Q: The target is an HPt domain-containing protein from Bacteriovoracales, possibly just one domain of it, and the binder is a minibinder.

Target: MNELELKKFQARNLQGRMKHLSHQLEYLKVNPEDWDNFQSIINMKFNHLINDSISLGSIEAANYLALLQNHLNENFNNETITIVKDQFDEVLDALDGLGVELLINTEMQSEFTH

Starting design: SEEEIKKIEKELKVLDAHIELAEIVVEIWKRAAEKLGSERTVKKYKEHVKLLEEKKEEKKEKEKELEEAKKKAQ

Predicted starting complex, target first:
């Protein structure tokens, strides 16, 4: 497996792990009272995704993951999580977009057309 | 009333948080659309820009409601 194909494999693996995180956030969207119980696990998963994004060479994805993580920690708690339900959908779309961005980094070496 | 003011201020705090997040999401899809140029990435970018602008308008309306509530409490 050449270097580019390895990076594509790693990017797809990381995208899959972002989807798993999205599933856990979907659980919390429906069970907002559990946020305090799951916050440390969610933060651990964000930290792993950030570190692995850096290792893959995508500093941009790592920076956006850190911004999302900070937003969740500052703005979500048991009392307010039900009133920010629509923001969970935004976080899910952000993770989707970050998965796309990771794949773009491996595709940019082929050709740059408009 | 003071209760009405507190309710609107709480709603504004939530709306400010949503706008902050929407700006992050717009930037993520903007980068994807600039690099890839696909119909999907451009559509996602435009959808999130529209959502961001809608939330900003909602904030302006809530700020007007807050001003009116403060005047009634005087």
């Amino acid at each position: 497996m050449n270097e580019l194909e390895l990076k594509k494999f790693q990017a797809r693996n990381l995208q899959g792990r972002m989807k798993h995180l999205s599933h856990q956030l979907e659980y919390l969207k429906v069970n907002p009272e559990d946020w305090d119980n799951f916050q440390s696990i969610i933060n651990m998963k964000f930290n792993h995704l950030i570190n692995d994004s850096i290792s893959l060479g995508s500093i941009e994805a790592a920076n956006y993951l850190a911004l999302l993580q900070n937003h969740l920690n500052e703005n979500f708690n048991n009392e307010t999580i039900t009133i920010v339900k629509d923001q969970f959908d935004e976080v899910l779309d952000a993770l989707d977009g970050l998965g796309v961005e990771l794949l773009i980094n491996t595709e940019m070496q082929s050709e740059f057309t408009h | 009333s003071e209760e009405e003011i507190k309710k609107i201020e709480k709603e504004l705090k939530v709306l400010d948080a949503h706008i902050e997040l929407a700006e992050i999401v717009v930037e993520i899809w903007k980068r994807a659309a600039e690099k890839l140029g696909s119909e999907r990435t451009v559509k996602k970018y435009k959808e999130h820009v529209k959502l961001l602008e809608e939330k900003k308008e909602e904030k302006k309306e809530k700020e007007k409601e807050l001003e009116e509530a403060k005047k009634k409490a005087q």

How does the design sit?

A: All structures and binding changes here are a model's predictions, not observations. The binder's first helix lays Leu21, Ile24, Val25, Ile28 and Trp29 against the target's helices. From its second helix, Arg40, Lys44 and His48 meet an acidic target patch of Glu90, Asp93 and Asp96.

Q: Round one swaps H18Y, L21T, E27F and H48N into the binder. His18 touches target Asp86 and Gln87; Leu21, target His71, Gln87, Glu90 and Val91; Glu27, target Tyr64; and His48, target Glu90 and Asp93. Where does it land relative to the start, our incumbent?

A: Far below it in predicted binding, with no reliable pose. Threonine may be too small and polar to replace leucine.

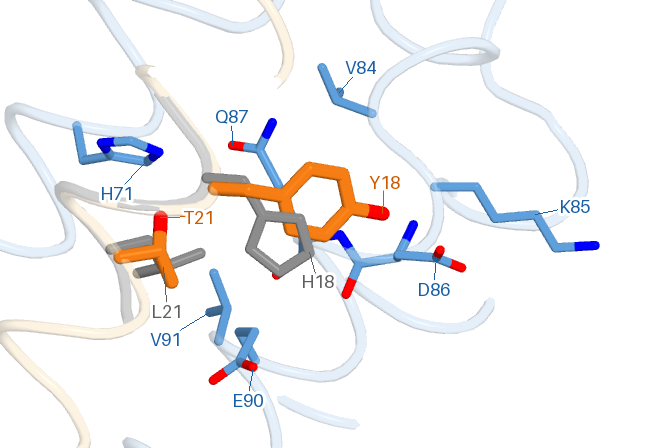
L21T and H18Y overlaid on the earlier pose near target His71, Gln87 and Glu90, with old side chains gray, new ones orange and target residues blue. The close-ups each come from a single predicted structure, whose polar contacts are dashed; the discussion ignores those that don't recur across predictions.

Q: Next come I28L and W29H. Ile28 nestles among target Tyr64, Ala94, Gly97 and Leu98; Trp29 covers target Asp96 and Gly97 and hydrogen-bonds to Asp93's backbone. How should this rank?

A: Far lower, and the model cannot place it confidently. The surface around target Gly97 may need both original shapes.

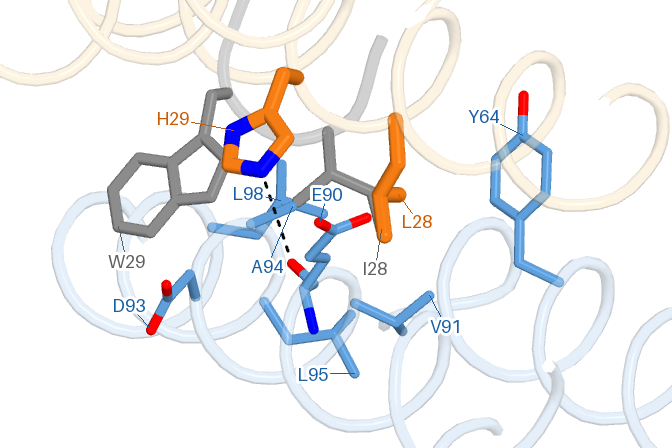
I28L and W29H near target Tyr64, Asp93 and Leu98.

Q: A22E and K44L change an alanine grazing target Glu90 and a lysine salt-bridged to target Asp93. Does the variant retain less affinity?

A: Yes, far less is predicted, with no dependable pose. Adding an acid and removing a base probably both suit this acidic patch poorly.

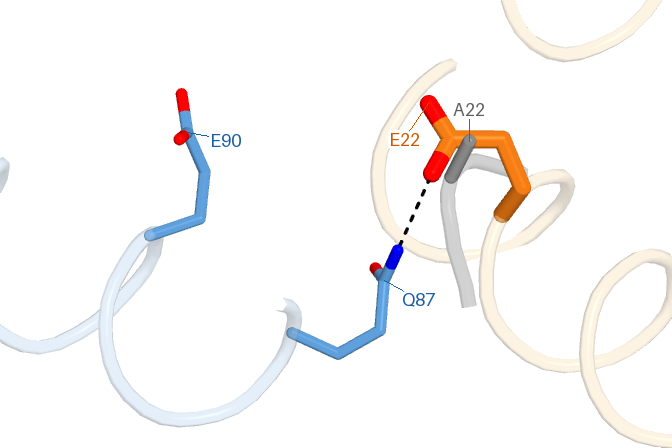
A22E near target Gln87 and Glu90.

Q: L21Q, A22S, I28R and R31M alter both central hydrophobic residues, the alanine by target Glu90, and an arginine bridging target Glu60 and Glu101. Where does this land?

A: Far below, by prediction, and its placement is uncertain. Burying polar groups at 21 and 28 is a likely cost.

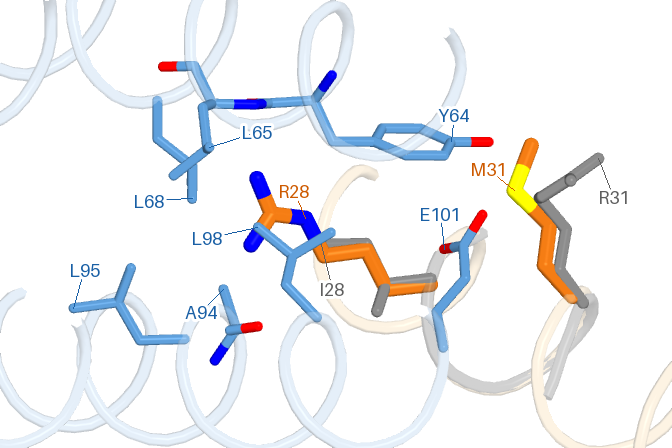
I28R and R31M overlaid on the earlier pose near target Tyr64, Leu98 and Glu101.

Q: How do H18F and E27P rank, replacing contacts with target Asp86, Gln87 and Tyr64?

A: Far below the incumbent, with no trustworthy modelled pose. Proline probably disrupts the first helix.

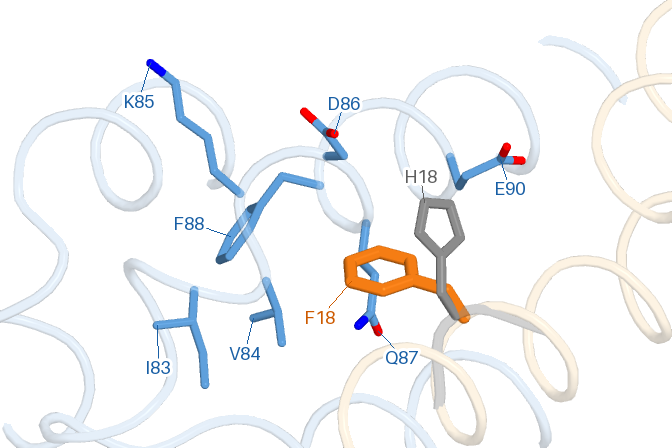
H18F overlaid on the earlier pose near target Asp86, Gln87 and Glu90.

Q: Consider E27V, W29L, K35W and L36Y. Glu27 meets target Tyr64, Trp29 covers target Gly97, and Lys35 and Leu36 lean on target Ile104. Is affinity lower?

A: Much lower, the model says, and no pose is secure. Losing Trp29 or crowding the target's Ile104 could be responsible.

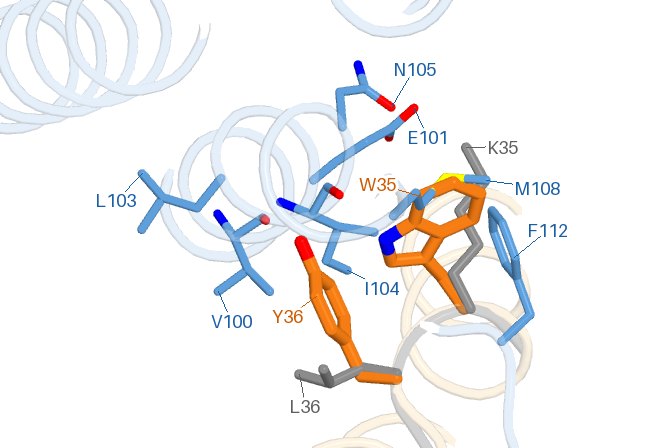
K35W and L36Y overlaid on the earlier pose near target Ile104 and Met108.

Q: A17H and H18N change the alanine against target Asn75 and the histidine against target Asp86 and Gln87. Where do they land?

A: Far below in predicted binding. Asn18 hydrogen-bonds to target Gln87, but His17 only brushes its neighbours and binder Glu27 leaves target Tyr64. Position 17 may have little room.

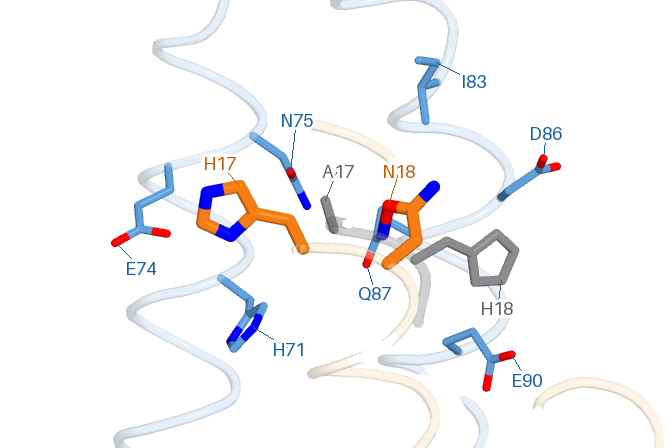
A17H and H18N near target His71, Asn75 and Gln87.

Q: V25L and W29N replace the valine against target Glu90 and the tryptophan over target Gly97. How do they rank?

A: Far lower, with no convincing computed pose. Asparagine probably cannot cover what the large indole ring does.

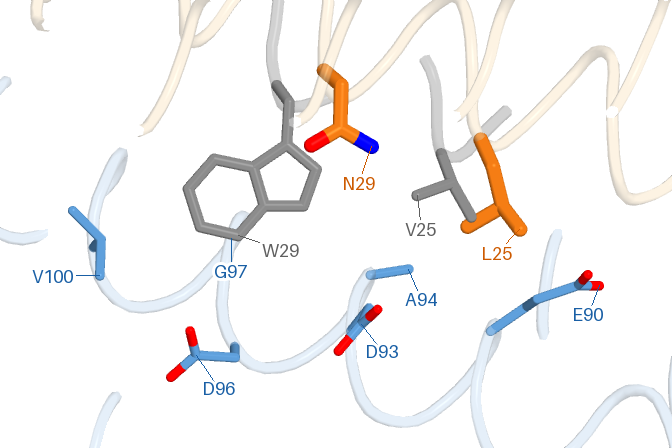
V25L and W29N near target Glu90, Asp93 and Gly97.

Q: With K10V and V14L, the old lysine skims target Ile83 and the old valine rests on it. Is affinity lower?

A: No, it is predicted to stay about the same, so the incumbent stands. Val10 has no steady partner, while Leu14 keeps target Ile83 and adds a backbone hydrogen bond with target Gln87.

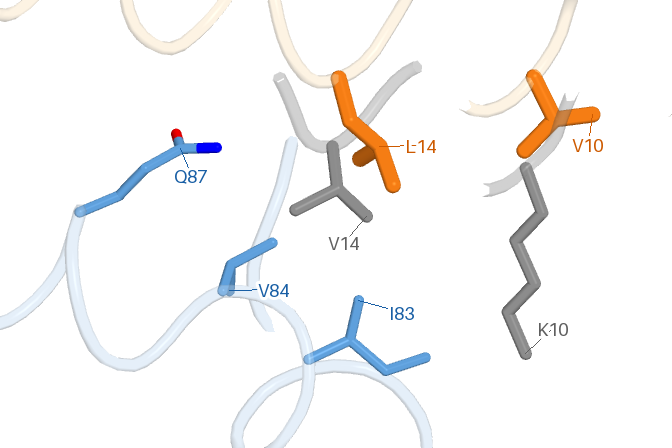
V14L and K10V near target Ile83 and Gln87.

Q: K7Y and V14A change a lysine without a stable partner and that same valine. Where does this land?

A: Above, by prediction, becoming the incumbent. Tyr7 makes no lasting contact, and Ala14 trades target Ile83 for the backbone bond with Gln87. Leu14 makes that bond too, so the contacts don't explain the gain.

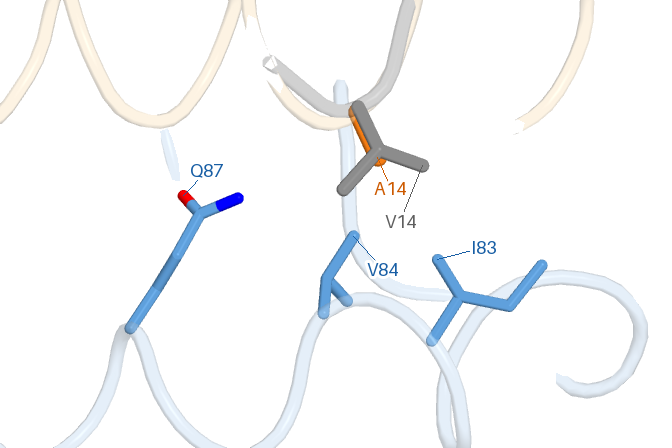
V14A near target Ile83, Val84 and Gln87.

Q: On that design come V25K, R31K, L36F and K44N. The old residues meet, respectively, target Glu90 and Ala94; Glu60, Tyr64 and Glu101; Ile104; and Asp93. How does this round rank?

A: Far below, and the model finds no firm placement. Burying lysine at 25 and losing the salt bridge at 44 are plausible costs.

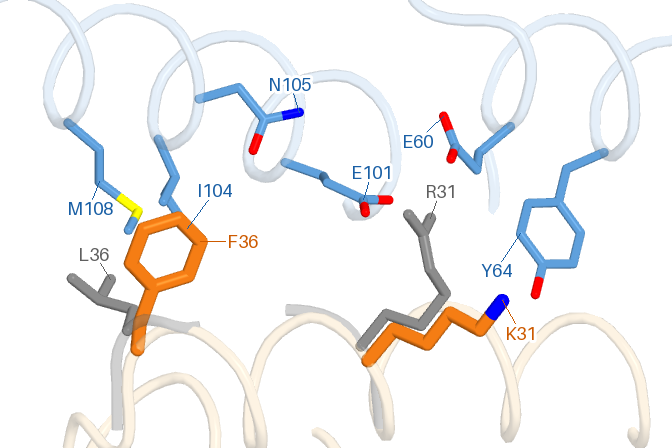
R31K and L36F overlaid on the earlier pose near target Glu60, Glu101 and Ile104.

Q: K10L and H48N replace a lysine now against target Ile83 and a histidine hydrogen-bonded to target Glu90 and Asp93. Is less affinity retained?

A: No, about the same is expected, and neither swap is kept. Leu10 lacks a steady contact. Asn48 holds target Asp93 while binder His18 picks up target Glu90, perhaps compensating.

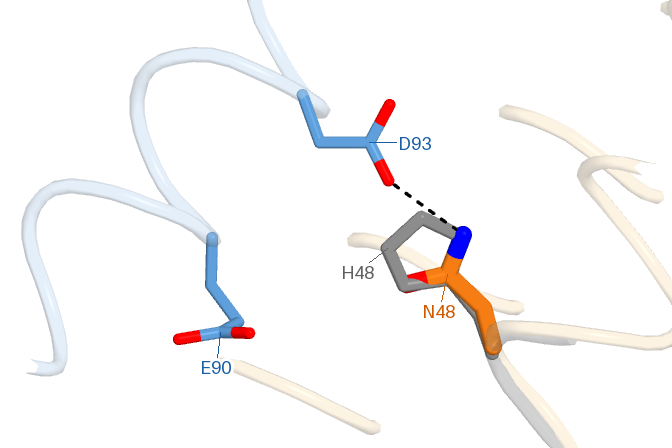
H48N near target Glu90 and Asp93.

Q: Where do H18F and L51Q land, given that His18 touches target Gln87 and Leu51 touches target Glu90?

A: Far below, as computed. Phe18 meets target Asp86 and Glu90, Gln51 hydrogen-bonds to that glutamate, and binder Ala14 loses its backbone bond. A nonpolar ring may sit poorly between acids.

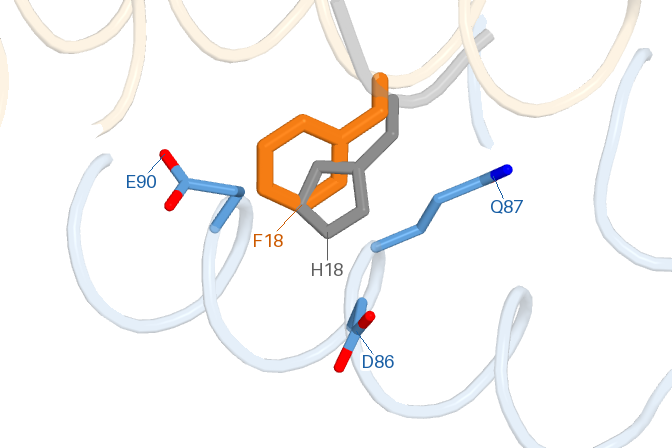
H18F near target Asp86, Gln87 and Glu90.

Q: How does H18F rank with I28V, which shortens the isoleucine among target Tyr64, Ala94, Gly97 and Leu98?

A: Far lower in predicted binding. Phe18 again lies against the acids, and Val28 no longer reaches target Ala94. Either could be responsible.

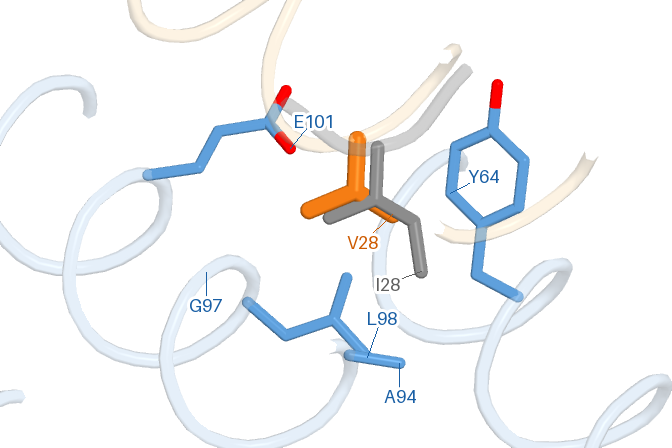
I28V near target Tyr64, Ala94 and Leu98.

Q: A17R, H18F, E20D and L51Y change residues contacting target Asn75, Gln87, His71 and Glu90, respectively. Does affinity fall?

A: Yes, steeply in the model. Arg17 hydrogen-bonds to target Asn75, Phe18 meets target Asp86 and Gln87, and Tyr51 keeps target Glu90. Asp20 loses the hydrogen bond to target His71, probably being too short.

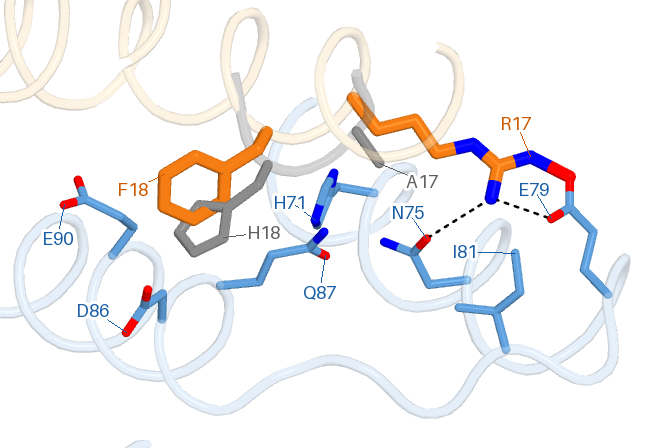
A17R and H18F near target Asn75, Asp86 and Gln87.

Q: Take K10L, E27D, K35R and E67A. Lys10 touches target Ile83; Glu27, target Tyr64; and Lys35, target Glu101, Ile104 and Asn105. Glu67 has no regular partner. Where does this land?

A: Above, by prediction, and all four carry forward. Leu10 and Arg35 preserve the old contacts, and Ala67 adds none. Asp27 gains a hydrogen bond to target Tyr64, a plausible contributor that no variant isolates.

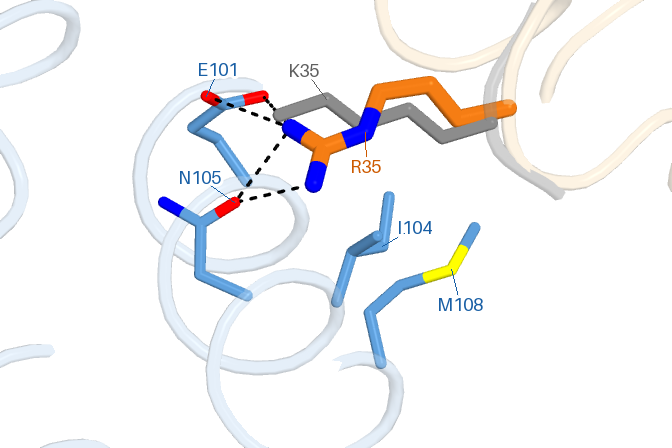
K35R near target Glu101, Ile104 and Asn105.

Q: A14E, E20M, W29R and R31Y replace residues bonded to target Gln87, His71, Asp93, and the Glu60 and Glu101 pair, respectively. How should this rank?

A: Far below the incumbent, with its modelled position unresolved. Removing the indole and several polar links together probably costs too much.

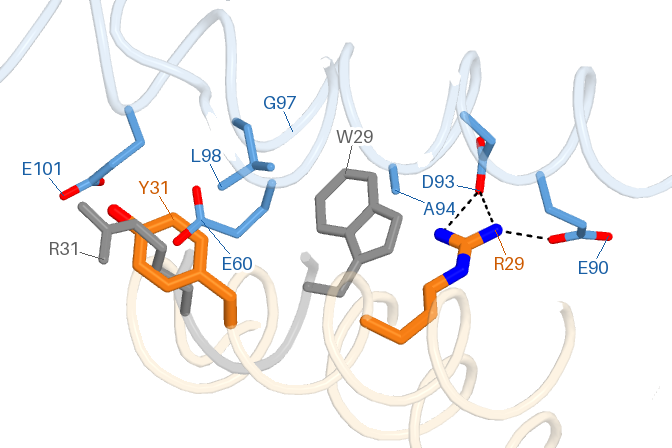
W29R and R31Y near target Glu60, Asp93 and Glu101.

Q: In I8T, V42I, E47K and H48N, only the old His48 has steady partners, target Glu90 and Asp93. Is less affinity retained?

A: No, it is predicted to hold more and becomes the incumbent. Lys47 salt-bridges target Asp93, Asn48 hydrogen-bonds to it, and binder His18 bonds to target Glu90. Thr8 and Ile42 make no consistent contact. Since H48N with K10L comes out level, the charge reversal at 47 is the likeliest contributor, though unproven.

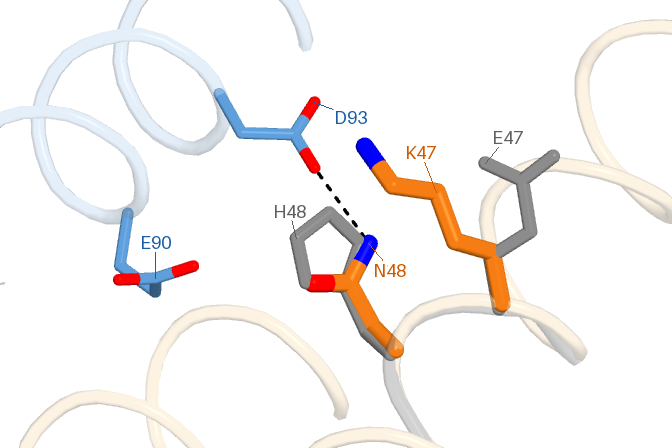
H48N and E47K near target Glu90 and Asp93.

Q: L10I, H18N, E20K and I28Q alter contacts with target Ile83, with Gln87 and Glu90, with His71, and with the pocket around Leu98. Where does this land?

A: Far below in predicted binding, without a credible pose. Polar glutamine probably suits that hydrophobic pocket poorly, and the hydrogen bonds from 18 and 20 may be lost.

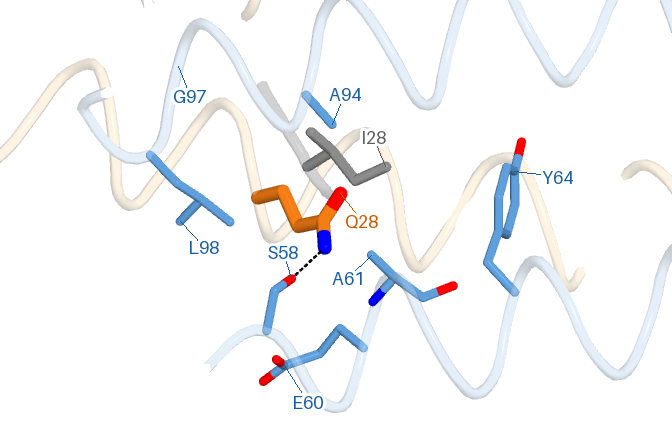
I28Q near target Tyr64, Ala94 and Leu98.

Q: Which design is best overall?

A: The one carrying K7Y, I8T, K10L, V14A, E27D, K35R, V42I, E47K, H48N and E67A. It has a confident interface and is predicted to bind far better than the start.

Final design: SEEEIKYTELELKALDAHIELAEIVVDIWKRAAERLGSERTIKKYKKNVKLLEEKKEEKKEKEKELAEAKKKAQ

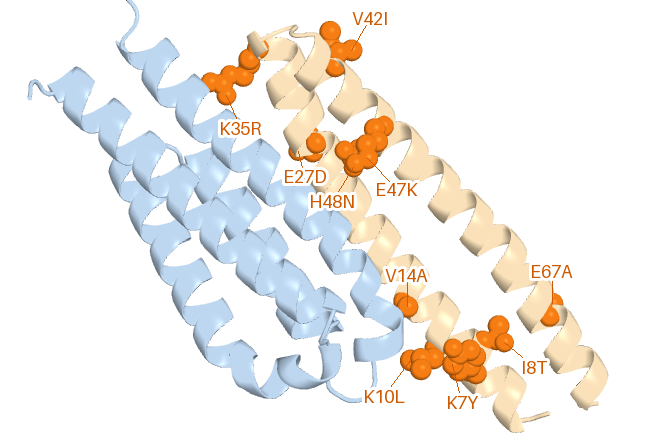
The final complex, with the target pale blue, the binder pale orange and changed side chains as orange spheres.

Q: What does this target want from a binder?

A: The predictions favor a closely fitted hydrophobic stripe on the first helix: Leu21 against target Val91, Ile24 against Leu67, Val25 against Ala94, Ile28 between Tyr64 and Leu98, and Trp29 over Gly97. Around it they favor small residues at binder positions 14 and 17, and hydrogen-bonding ones at 18, 20 and 27 for target Glu90, His71 and Tyr64. Positive charge suits the target's acids, with binder Arg31 and Arg35 facing Glu101, and binder Arg40, Lys44 and Lys47 facing the Asp93 and Asp96 patch.

Because every swap comes with others, single-position lessons remain inferences. Still, the predictions argue against polar or reshaped residues in the stripe, replacing Trp29, phenylalanine at 18, proline within the helix, and new acids beside the target's own.